Substitutions in a minibinder against a DUF2218 protein

A phenylalanine at the very end of the target chain marks one edge of this site, which otherwise lies mostly across strands and mixes small hydrophobic patches with charged side chains. The target is a DUF2218 domain-containing protein from Rhizobiaceae, possibly just one domain of it, and the binder is an 82-residue minibinder. All structures and changes in binding here come from computation, not experiment.

Target sequence: MREGATLFLTENGGKYLLQLCKHFAHKIAVEQVDDCAELRFSCGTGYLKSAPDGLHIRVVSADDADLAKTKHVIEGHLLRFAFRENAGPLHWTDF

Starting binder: RVRLASVEIAPQGPNRAIIGARLASDPRRSIIPWLRRDPRTGRYELTAWQLSRRRRSEVTVRIRRLRGIRAAVARAVELLLR

A model of the two together, with the target as the first chain:
Amino acid sequence: MREGATLFLTENGGKYLLQLCKHFAHKIAVEQVDDCAELRFSCGTGYLKSAPDGLHIRVVSADDADLAKTKHVIEGHLLRFAFRENAGPLHWTDF
Amino acid sequence: RVRLASVEIAPQGPNRAIIGARLASDPRRSIIPWLRRDPRTGRYELTAWQLSRRRRSEVTVRIRRLRGIRAAVARAVELLLR
């Protein structure tokens, strides 16, 4: 198992959490409890937590290739939803 | 007491870091706490959280110096998994 994590600094973490959950709800298994969510893709699982200063994202996959796919699908949609913030790529750390 | 196999600090800017922690007793179980530094006081907060089977849990531990990070992570994980 491989894991990665990142933080998207934003005042709108709660909004983006909801947008991600709503977008994926009919495509994959989505669980949301309060300020946390689990997104279960075929390539891996994303765990999201909104905080006052941003959106904390953790991803877990079977190997590095699937980990990269899981990062890309979450990051791509998040940055599209957050286009007004003009954010660059997220800085992921792998464990 | 919780024992950690590893603790890694990954900076995410000047006042934030992601902490990679693996449990010695269950190596397949990792917790990724979040560390925040208050730039005004220099104090740290370590937040560990988990969503599992519709249950959300969260623990915050305060640390005066980074030297205490391993003990703080162990305590946060112990409280989180109660």
């Amino acid at each position: 198992m491989r894991e990665g994590a990142t933080l998207f600094l934003t005042e709108n973490g709660g909004k983006y959490l909801l947008q991600l959950c709503k977008h994926f709800a009919h495509k994959i298994a989505v669980e949301q409890v309060d300020d946390c969510a689990e997104l279960r893709f075929s390539c891996g699982t994303g765990y999201l937590k909104s905080a006052p200063d941003g959106l904390h994202i953790r991803v877990v996959s079977a190997d590095d290739a699937d980990l990269a796919k899981t990062k890309h699908v979450i990051e791509g949609h998040l940055l599209r939803f957050a286009f007004r913030e003009n954010a660059g790529p997220l800085h992921w750390t792998d464990f | 007491r919780v024992r950690l196999a590893s603790v890694e600090i990954a900076p995410q800017g000047p006042n934030r870091a992601i902490i990679g922690a693996r449990l010695a007793s269950d190596p397949r179980r990792s917790i990724i706490p979040w560390l925040r530094r208050d730039p005004r006081t220099g104090r740290y907060e370590l937040t560990a959280w988990q969503l599992s089977r519709r249950r959300r849990s969260e623990v915050t531990v305060r640390i005066r110096r980074l030297r205490g990070i391993r003990a703080a992570v162990a305590r946060a994980v112990e409280l989180l998994l109660r």

Each round modifies the incumbent, the best design so far, and is judged against it. Substitutions are always in the binder.

Round 1 combines R22I/I32D/L51W. R22 grazes target M1 and F95, the loop residue I32 rests on target E3, A5, R58 and F95, and L51 in strand 4 covers target V33, C36, A37 and E38. The variant is predicted to bind far more weakly and cannot be placed reliably. Putting a carboxylate into a packed spot beside target E3 is a plausible cause, though the substitutions cannot be separated.

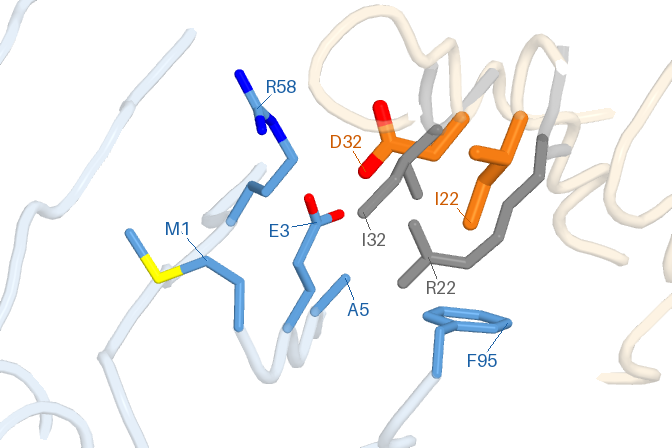
I32D and R22I laid onto the incumbent's pose, with old side chains gray, new ones orange, and target M1, E3, A5, R58 and F95 blue. The close-ups each come from a single predicted structure, whose polar contacts are dashed; some don't hold up in repeat predictions, and the text doesn't count them.

Round 2 tries R16E/R22F/E58G. R16 in strand 2 lies against target L9 and forms a salt bridge with target D53, R22 is peripheral, and E58 in strand 5 pairs with target K49. The set is predicted to destabilize the complex greatly. No dependable pose emerges, but the chemistry suggests a reason: neither salt bridge can survive, and E16 would face another acid.

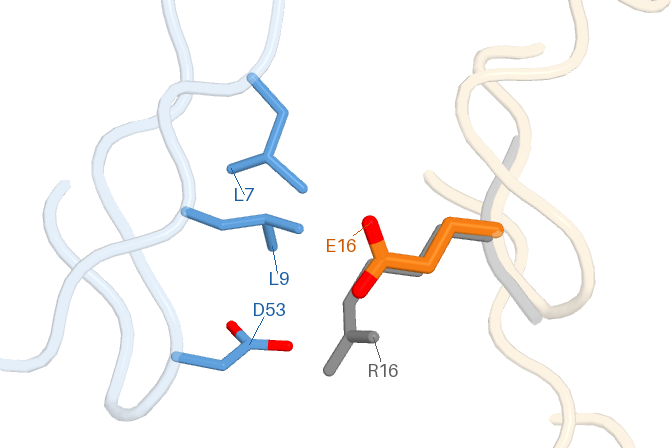
R16E superimposed on the incumbent's pose, near target L7, L9 and D53.

In round 3 the substitutions are E8D/R16D/R56L. E8 in strand 1 touches target F95, R16 pairs with target D53, and R56 in strand 5 runs along target V33, D34 and C36 while bridging to D35. The result is far inferior by the score. D8 retains target F95 and L56 retains target V33 and C36, but D16, now against target L7, sits close to the like charge of D53. Binder Q12 and S30 also lose their hydrogen bonds to the target's H91 backbone and E3, respectively. Poorer charge pairing probably contributes.

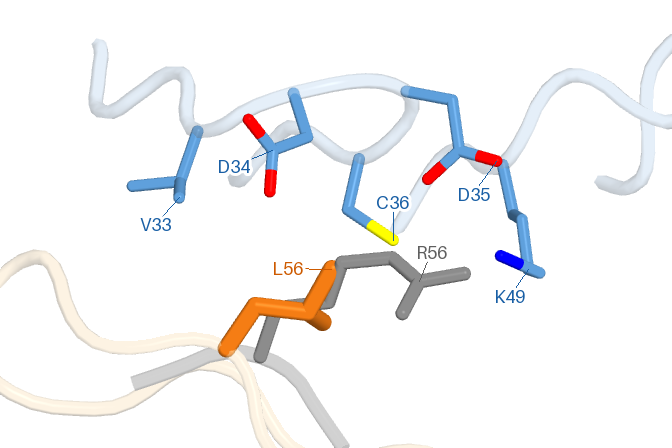
R56L beside target V33, D34, D35, C36 and K49.

Round 4 makes R36A, at a strand 3 position with no persistent target contact. This is expected to be a weaker binder. A36 makes no steady contact either, yet the interface shifts: binder S30 and I32 reach target Y47, and the binder's I19 backbone hydrogen bonds to target R58. Meanwhile the Q12 and S30 hydrogen bonds disappear and I32 leaves target A5. The effect appears to be indirect.

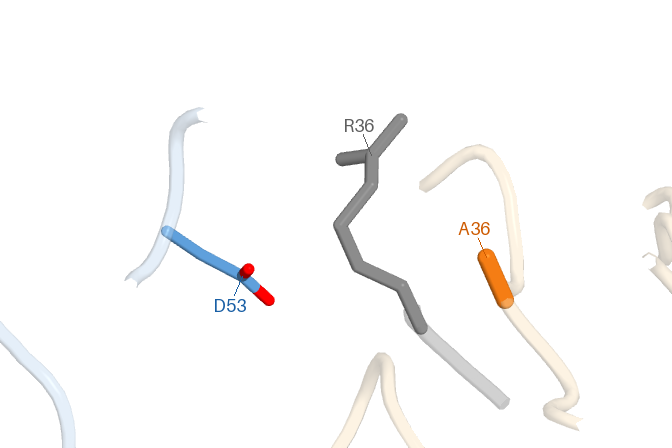
R36A with target D53.

Round 5 tests W49Y in strand 4, where the indole spreads over target C36, Y47, L48 and K49. Predicted binding is much weaker. Tyrosine holds only target K49, and binder R54 and E58 lose packing as well. The smaller ring seems unable to span this patch.

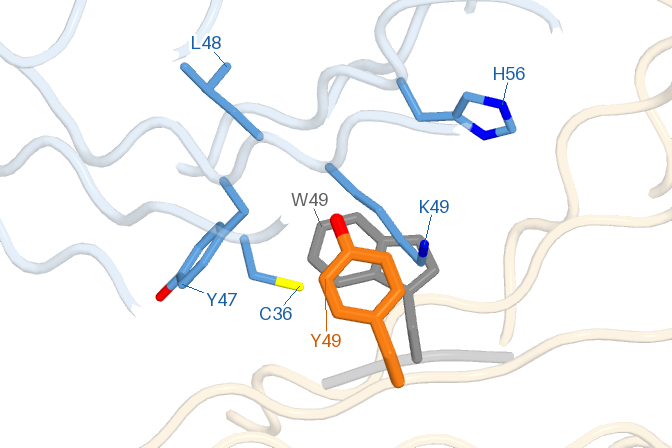
W49Y among target C36, Y47, L48, K49 and H56.

With R36K, round 6 returns to the arginine that lacks a steady partner. The variant is inferior by the score. Lysine also stays off the target, and the interface rearranges just as it did with alanine. Positive charge alone apparently cannot stand in for arginine in this background, though local contacts do not say why.

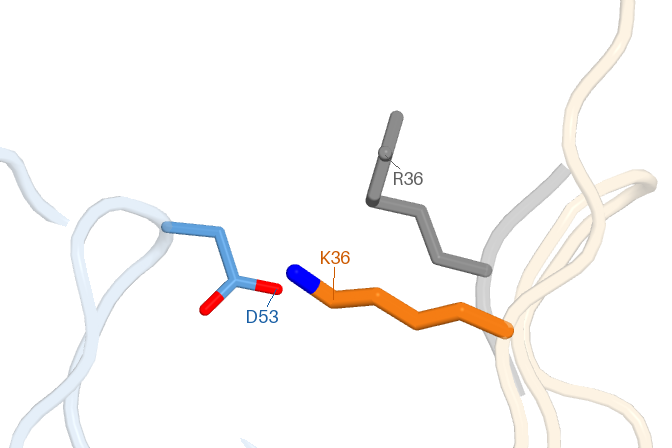
R36K with target D53.

Round 7 trims hydrophobic side chains with I32V/W34F/W49F. I32 and W49 occupy the patches already described, while W34 in strand 3 sits on target L7 and H56. A large destabilization of the complex is predicted. V32 keeps only target R58, F34 keeps only target H56, and F49 loses target Y47. Reduced packing is the likely cost, but it need not be shared by all the substitutions.

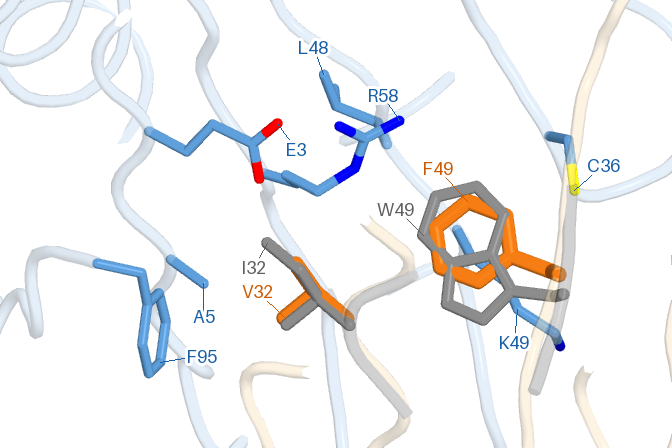
W49F and I32V with target E3, A5, C36, L48, K49, R58 and F95.

Round 8 brings E8D/R22L/R54E. E8 leans on target F95, R22 brushes target M1 and F95, and the loop residue R54 lies against target E31, with a backbone hydrogen bond to it. The design is expected to be a far weaker binder, and its pose is uncertain. Repulsion between E54 and target E31 is one possible explanation.

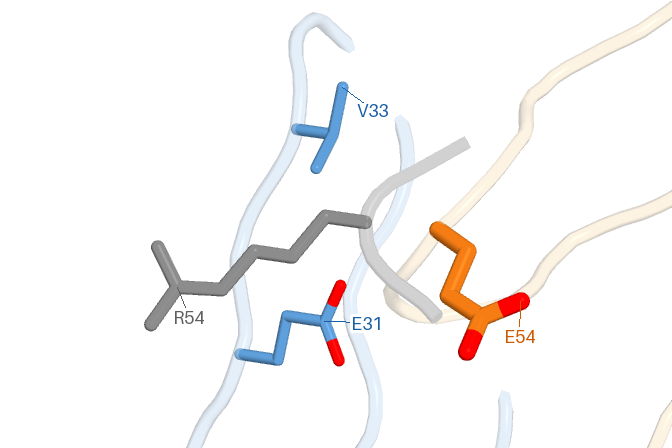
R54E laid onto the incumbent's pose, beside target E31 and V33.

Round 9 changes that same partner of target E31 by itself, with R54K. Predicted binding is essentially unchanged, so the incumbent stays. Lysine preserves both the packing and the backbone hydrogen bond, and binder A10 picks up target F95. The guanidinium group appears dispensable, as one would expect for a bond made through the main chain.

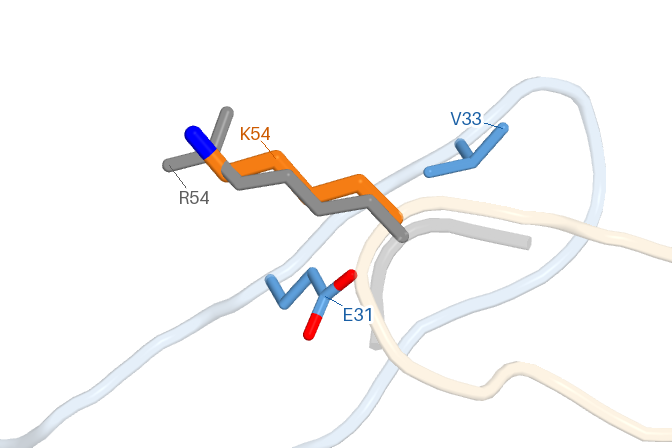
R54K beside target E31 and V33.

Round 10 applies R56K to the arginine that bridges to target D35 and lies along V33, D34 and C36. By the score it is about level with the incumbent, and it is not kept. Lysine retains the salt bridge and target C36 while giving up the other packing, which suggests that the charge matters more than those extra contacts.

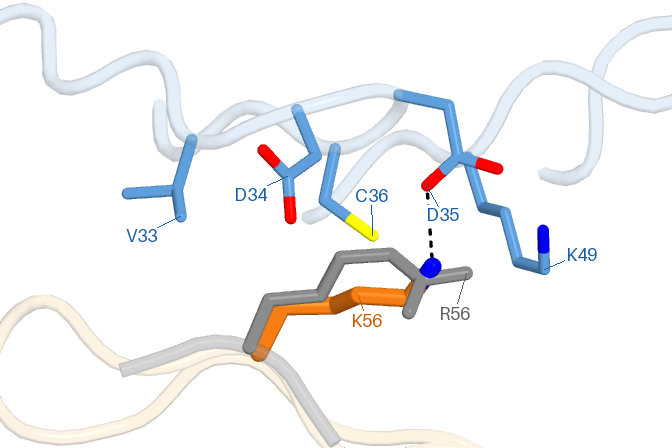
R56K with target V33, D34, D35, C36 and K49.

In round 11, W49E puts an acid in place of the ring covering target C36, Y47, L48 and K49. The substitution is predicted to destabilize the complex severely. E49 forms a salt bridge with target K49 but abandons the rest of the patch, and binder R56 and E58 lose packing too. As with tyrosine, lost coverage is the likely problem, and an ion pair does not seem to repay it.

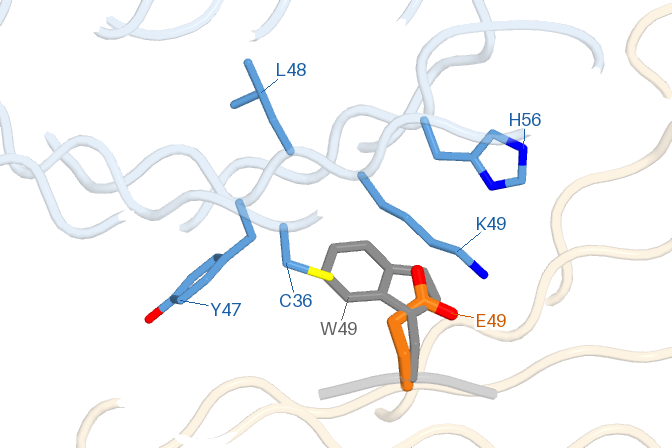
W49E among target C36, Y47, L48, K49 and H56.

Round 12 isolates W34F, shrinking the ring that rests on target L7 and H56. This variant is predicted to bind more tightly and becomes the incumbent. F34 touches only target H56 and no new packing is seen, so the contacts do not explain the gain; perhaps the smaller ring is easier to accommodate. The loss in round 7 now looks attributable to I32V, W49F or the combination.

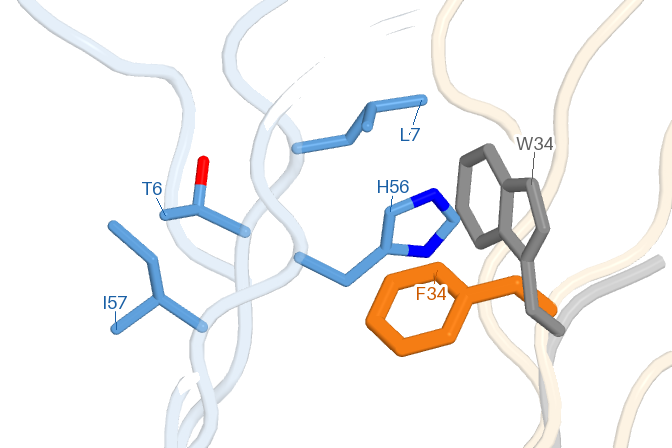
W34F near target T6, L7, H56 and I57.

Round 13 adds P11N to the W34F design, at a strand 1 position that does not engage the target. There is no appreciable change by the score, and proline stays. Asparagine finds no lasting partner either, which may be why the exchange matters so little.

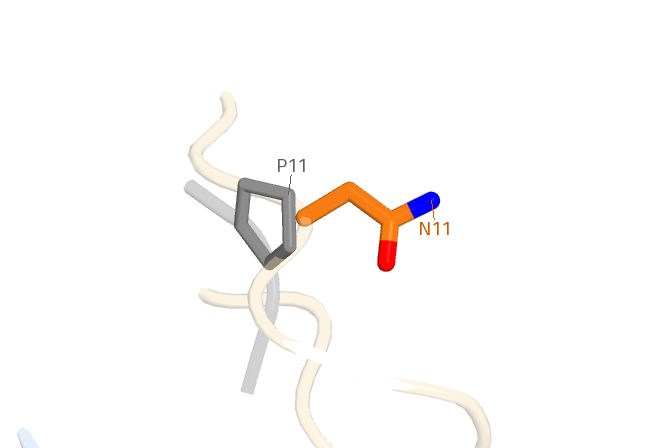
P11N, with no target residue near enough to draw.

Round 14 enlarges its neighbour with A10M, where alanine sits against target T93. The variant is predicted to bind more weakly. Methionine reaches both target T93 and F95, but binder E8 comes off target F95 and binder R16 off target L9. The longer side chain may gain its contact by unsettling others.

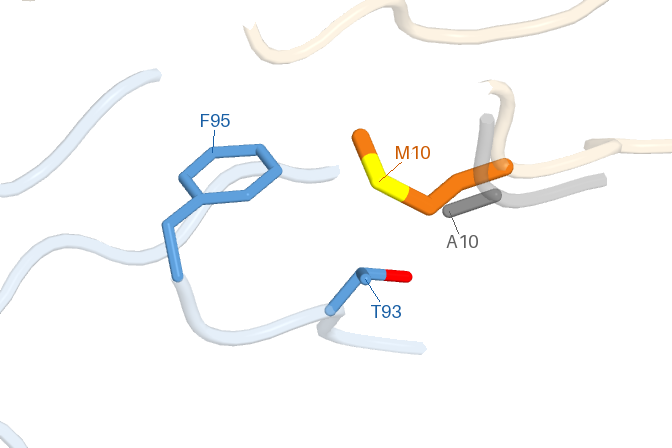
A10M against target T93 and F95.

Round 15 combines F34L/R36Y/L51Q. In this incumbent F34 contacts target H56, R36 just grazes target D53, and L51 covers target V33, C36, A37 and E38. A much weaker binder is expected. L34 touches target L7 and H56, Y36 has no stable contact, and Q51 hydrogen bonds to the target's A37 backbone while losing V33 and E38. Binder W49 also slips off target C36. A polar amide may suit the leucine's patch poorly, although that change is not isolated.

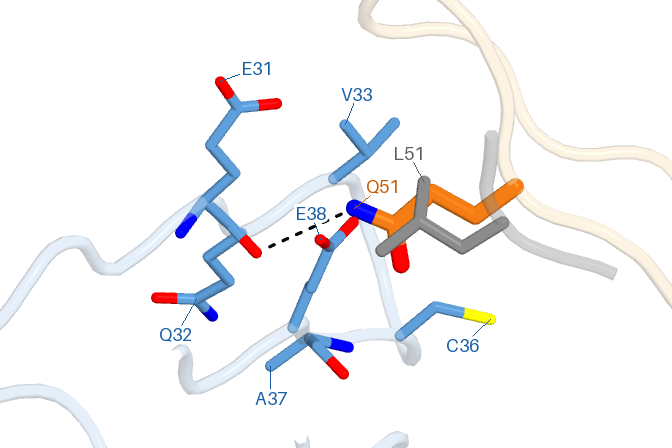
L51Q with target E31, Q32, V33, C36, A37 and E38.

Round 16 introduces R53W at a loop position that only skims target E31. It proves far inferior by the score. The tryptophan finds no steady contact, binder R54 stops packing against target E31, and Q12 loses its hydrogen bond, despite added packing by binder A10 and L51. An altered loop or the loss of positive charge near an acid could contribute, but the contacts hardly explain so large an effect.

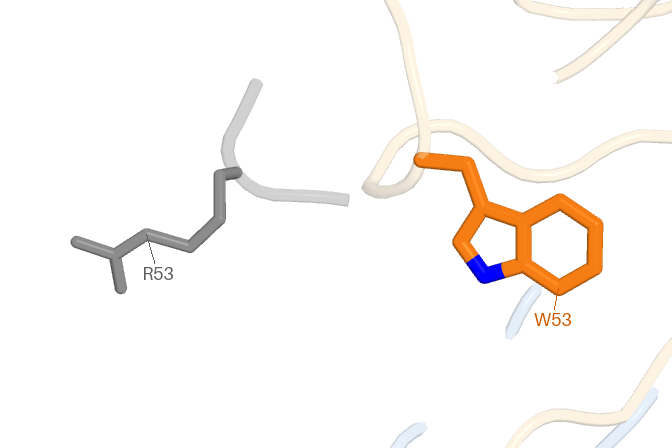
R53W, with the old binder laid onto the new pose and no target residue near enough to draw.

Round 17 tries P11V/F34Y/R56Y. P11 is off the interface, F34 lies on target H56, and R56 pairs with target D35 while lining V33, D34 and C36. Together they are predicted to destabilize the complex strongly. V11 remains unengaged, while both tyrosines reach target K49, Y56 with a hydrogen bond. The bridge to target D35 is gone, and binder E58 loses its packing against K49. Lost charge pairing and crowding around that lysine are both plausible causes.

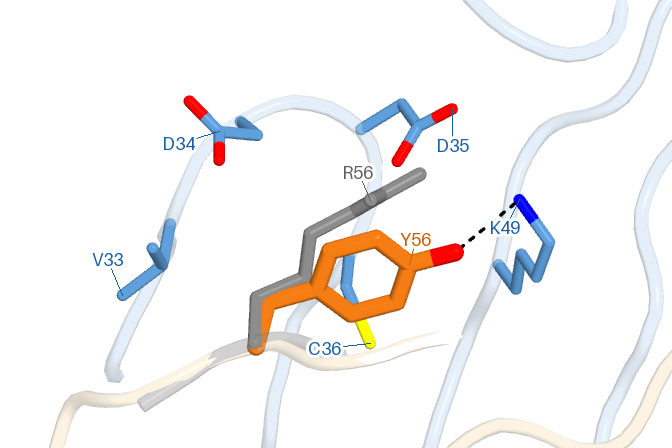
R56Y with target V33, D34, D35, C36 and K49.

Round 18 makes R16H/L23P/R36A. R16 here lies over target L7, L9 and D53 and bridges to the aspartate, L23 in strand 2 has no regular target contact, and R36 brushes target D53. The combination is predicted to stabilize the complex and becomes the incumbent. H16 keeps the packing without the salt bridge, P23 stays off the target, and A36 remains marginal. Elsewhere, binder F34 gains target L7 and R58, and W49 hydrogen bonds to target H56, although S30 loses its hydrogen bond and I32 leaves target A5. Better seating of the aromatic rings may explain the gain. No single substitution can take the credit, and R36A alone was unfavorable in the starting design.

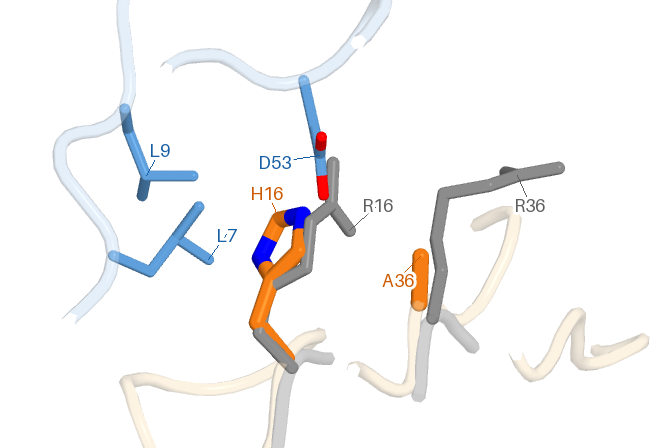
R16H and R36A near target L7, L9 and D53.

Round 19 puts I18V/I32V/T47F into that design. I18 in strand 2 contacts target A5, T6 and F95, I32 contacts target E3, R58 and F95, and T47 in strand 4 lightly touches target K49 and H56. Binding is predicted to be far weaker. V18 trades target T6 for T93, V32 loses target E3, and F47 settles on target K49 and H56, while binder W49 loses both its packing and its hydrogen bond to H56. The new ring may compete with the tryptophan as the valines thin the packing elsewhere.

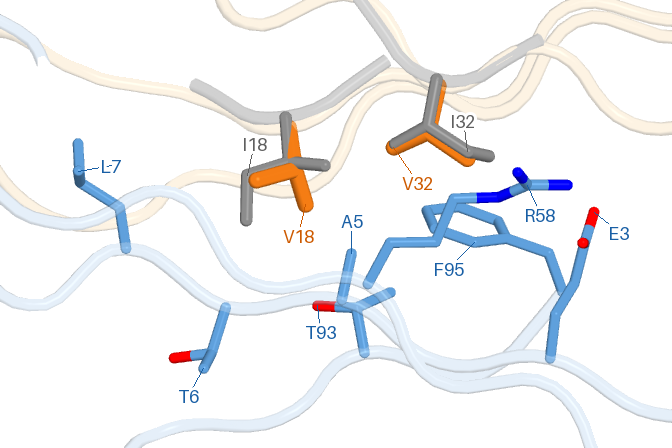
I32V and I18V with target E3, A5, T6, L7, R58, T93 and F95.

The best design overall is the one from round 18, carrying R16H/L23P/W34F/R36A. It is far superior to the start by the score, and its interface is modelled with confidence.

Final binder: RVRLASVEIAPQGPNHAIIGARPASDPRRSIIPFLARDPRTGRYELTAWQLSRRRRSEVTVRIRRLRGIRAAVARAVELLLR

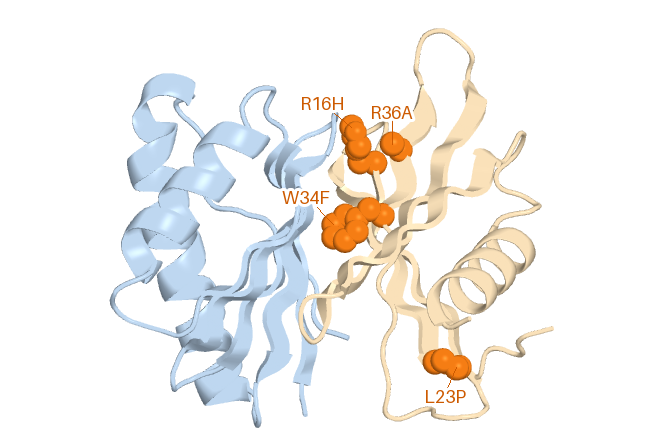
The whole final complex, with the target pale blue, the binder pale orange, and side chains that differ from the start as orange spheres.

The predictions favor a binder that lays well-fitted hydrophobic side chains across the target's strands. The clearest preference is tryptophan at binder position 49, covering target C36, Y47, L48, K49, H56 and R58 and hydrogen bonding to H56. Phenylalanine is preferred to tryptophan at binder position 34, and alanine to methionine at 10. Binder I18 and I32 beside target F95, and binder L51 over target V33 and A37, look worth keeping, though they were changed only in combinations.

Around that core, the predictions favor a positive side chain at binder position 56 for target D35, arginine or lysine at 54 beside target E31, and arginine over tryptophan at 53. The best design also keeps binder E58 paired with target K49, and its H16 suggests that packing can serve near target D53 without a salt bridge. The changes to avoid are shrinking binder W49, and probably placing acids opposite target E3, E31 or D53 or crowding extra rings around target K49 and H56.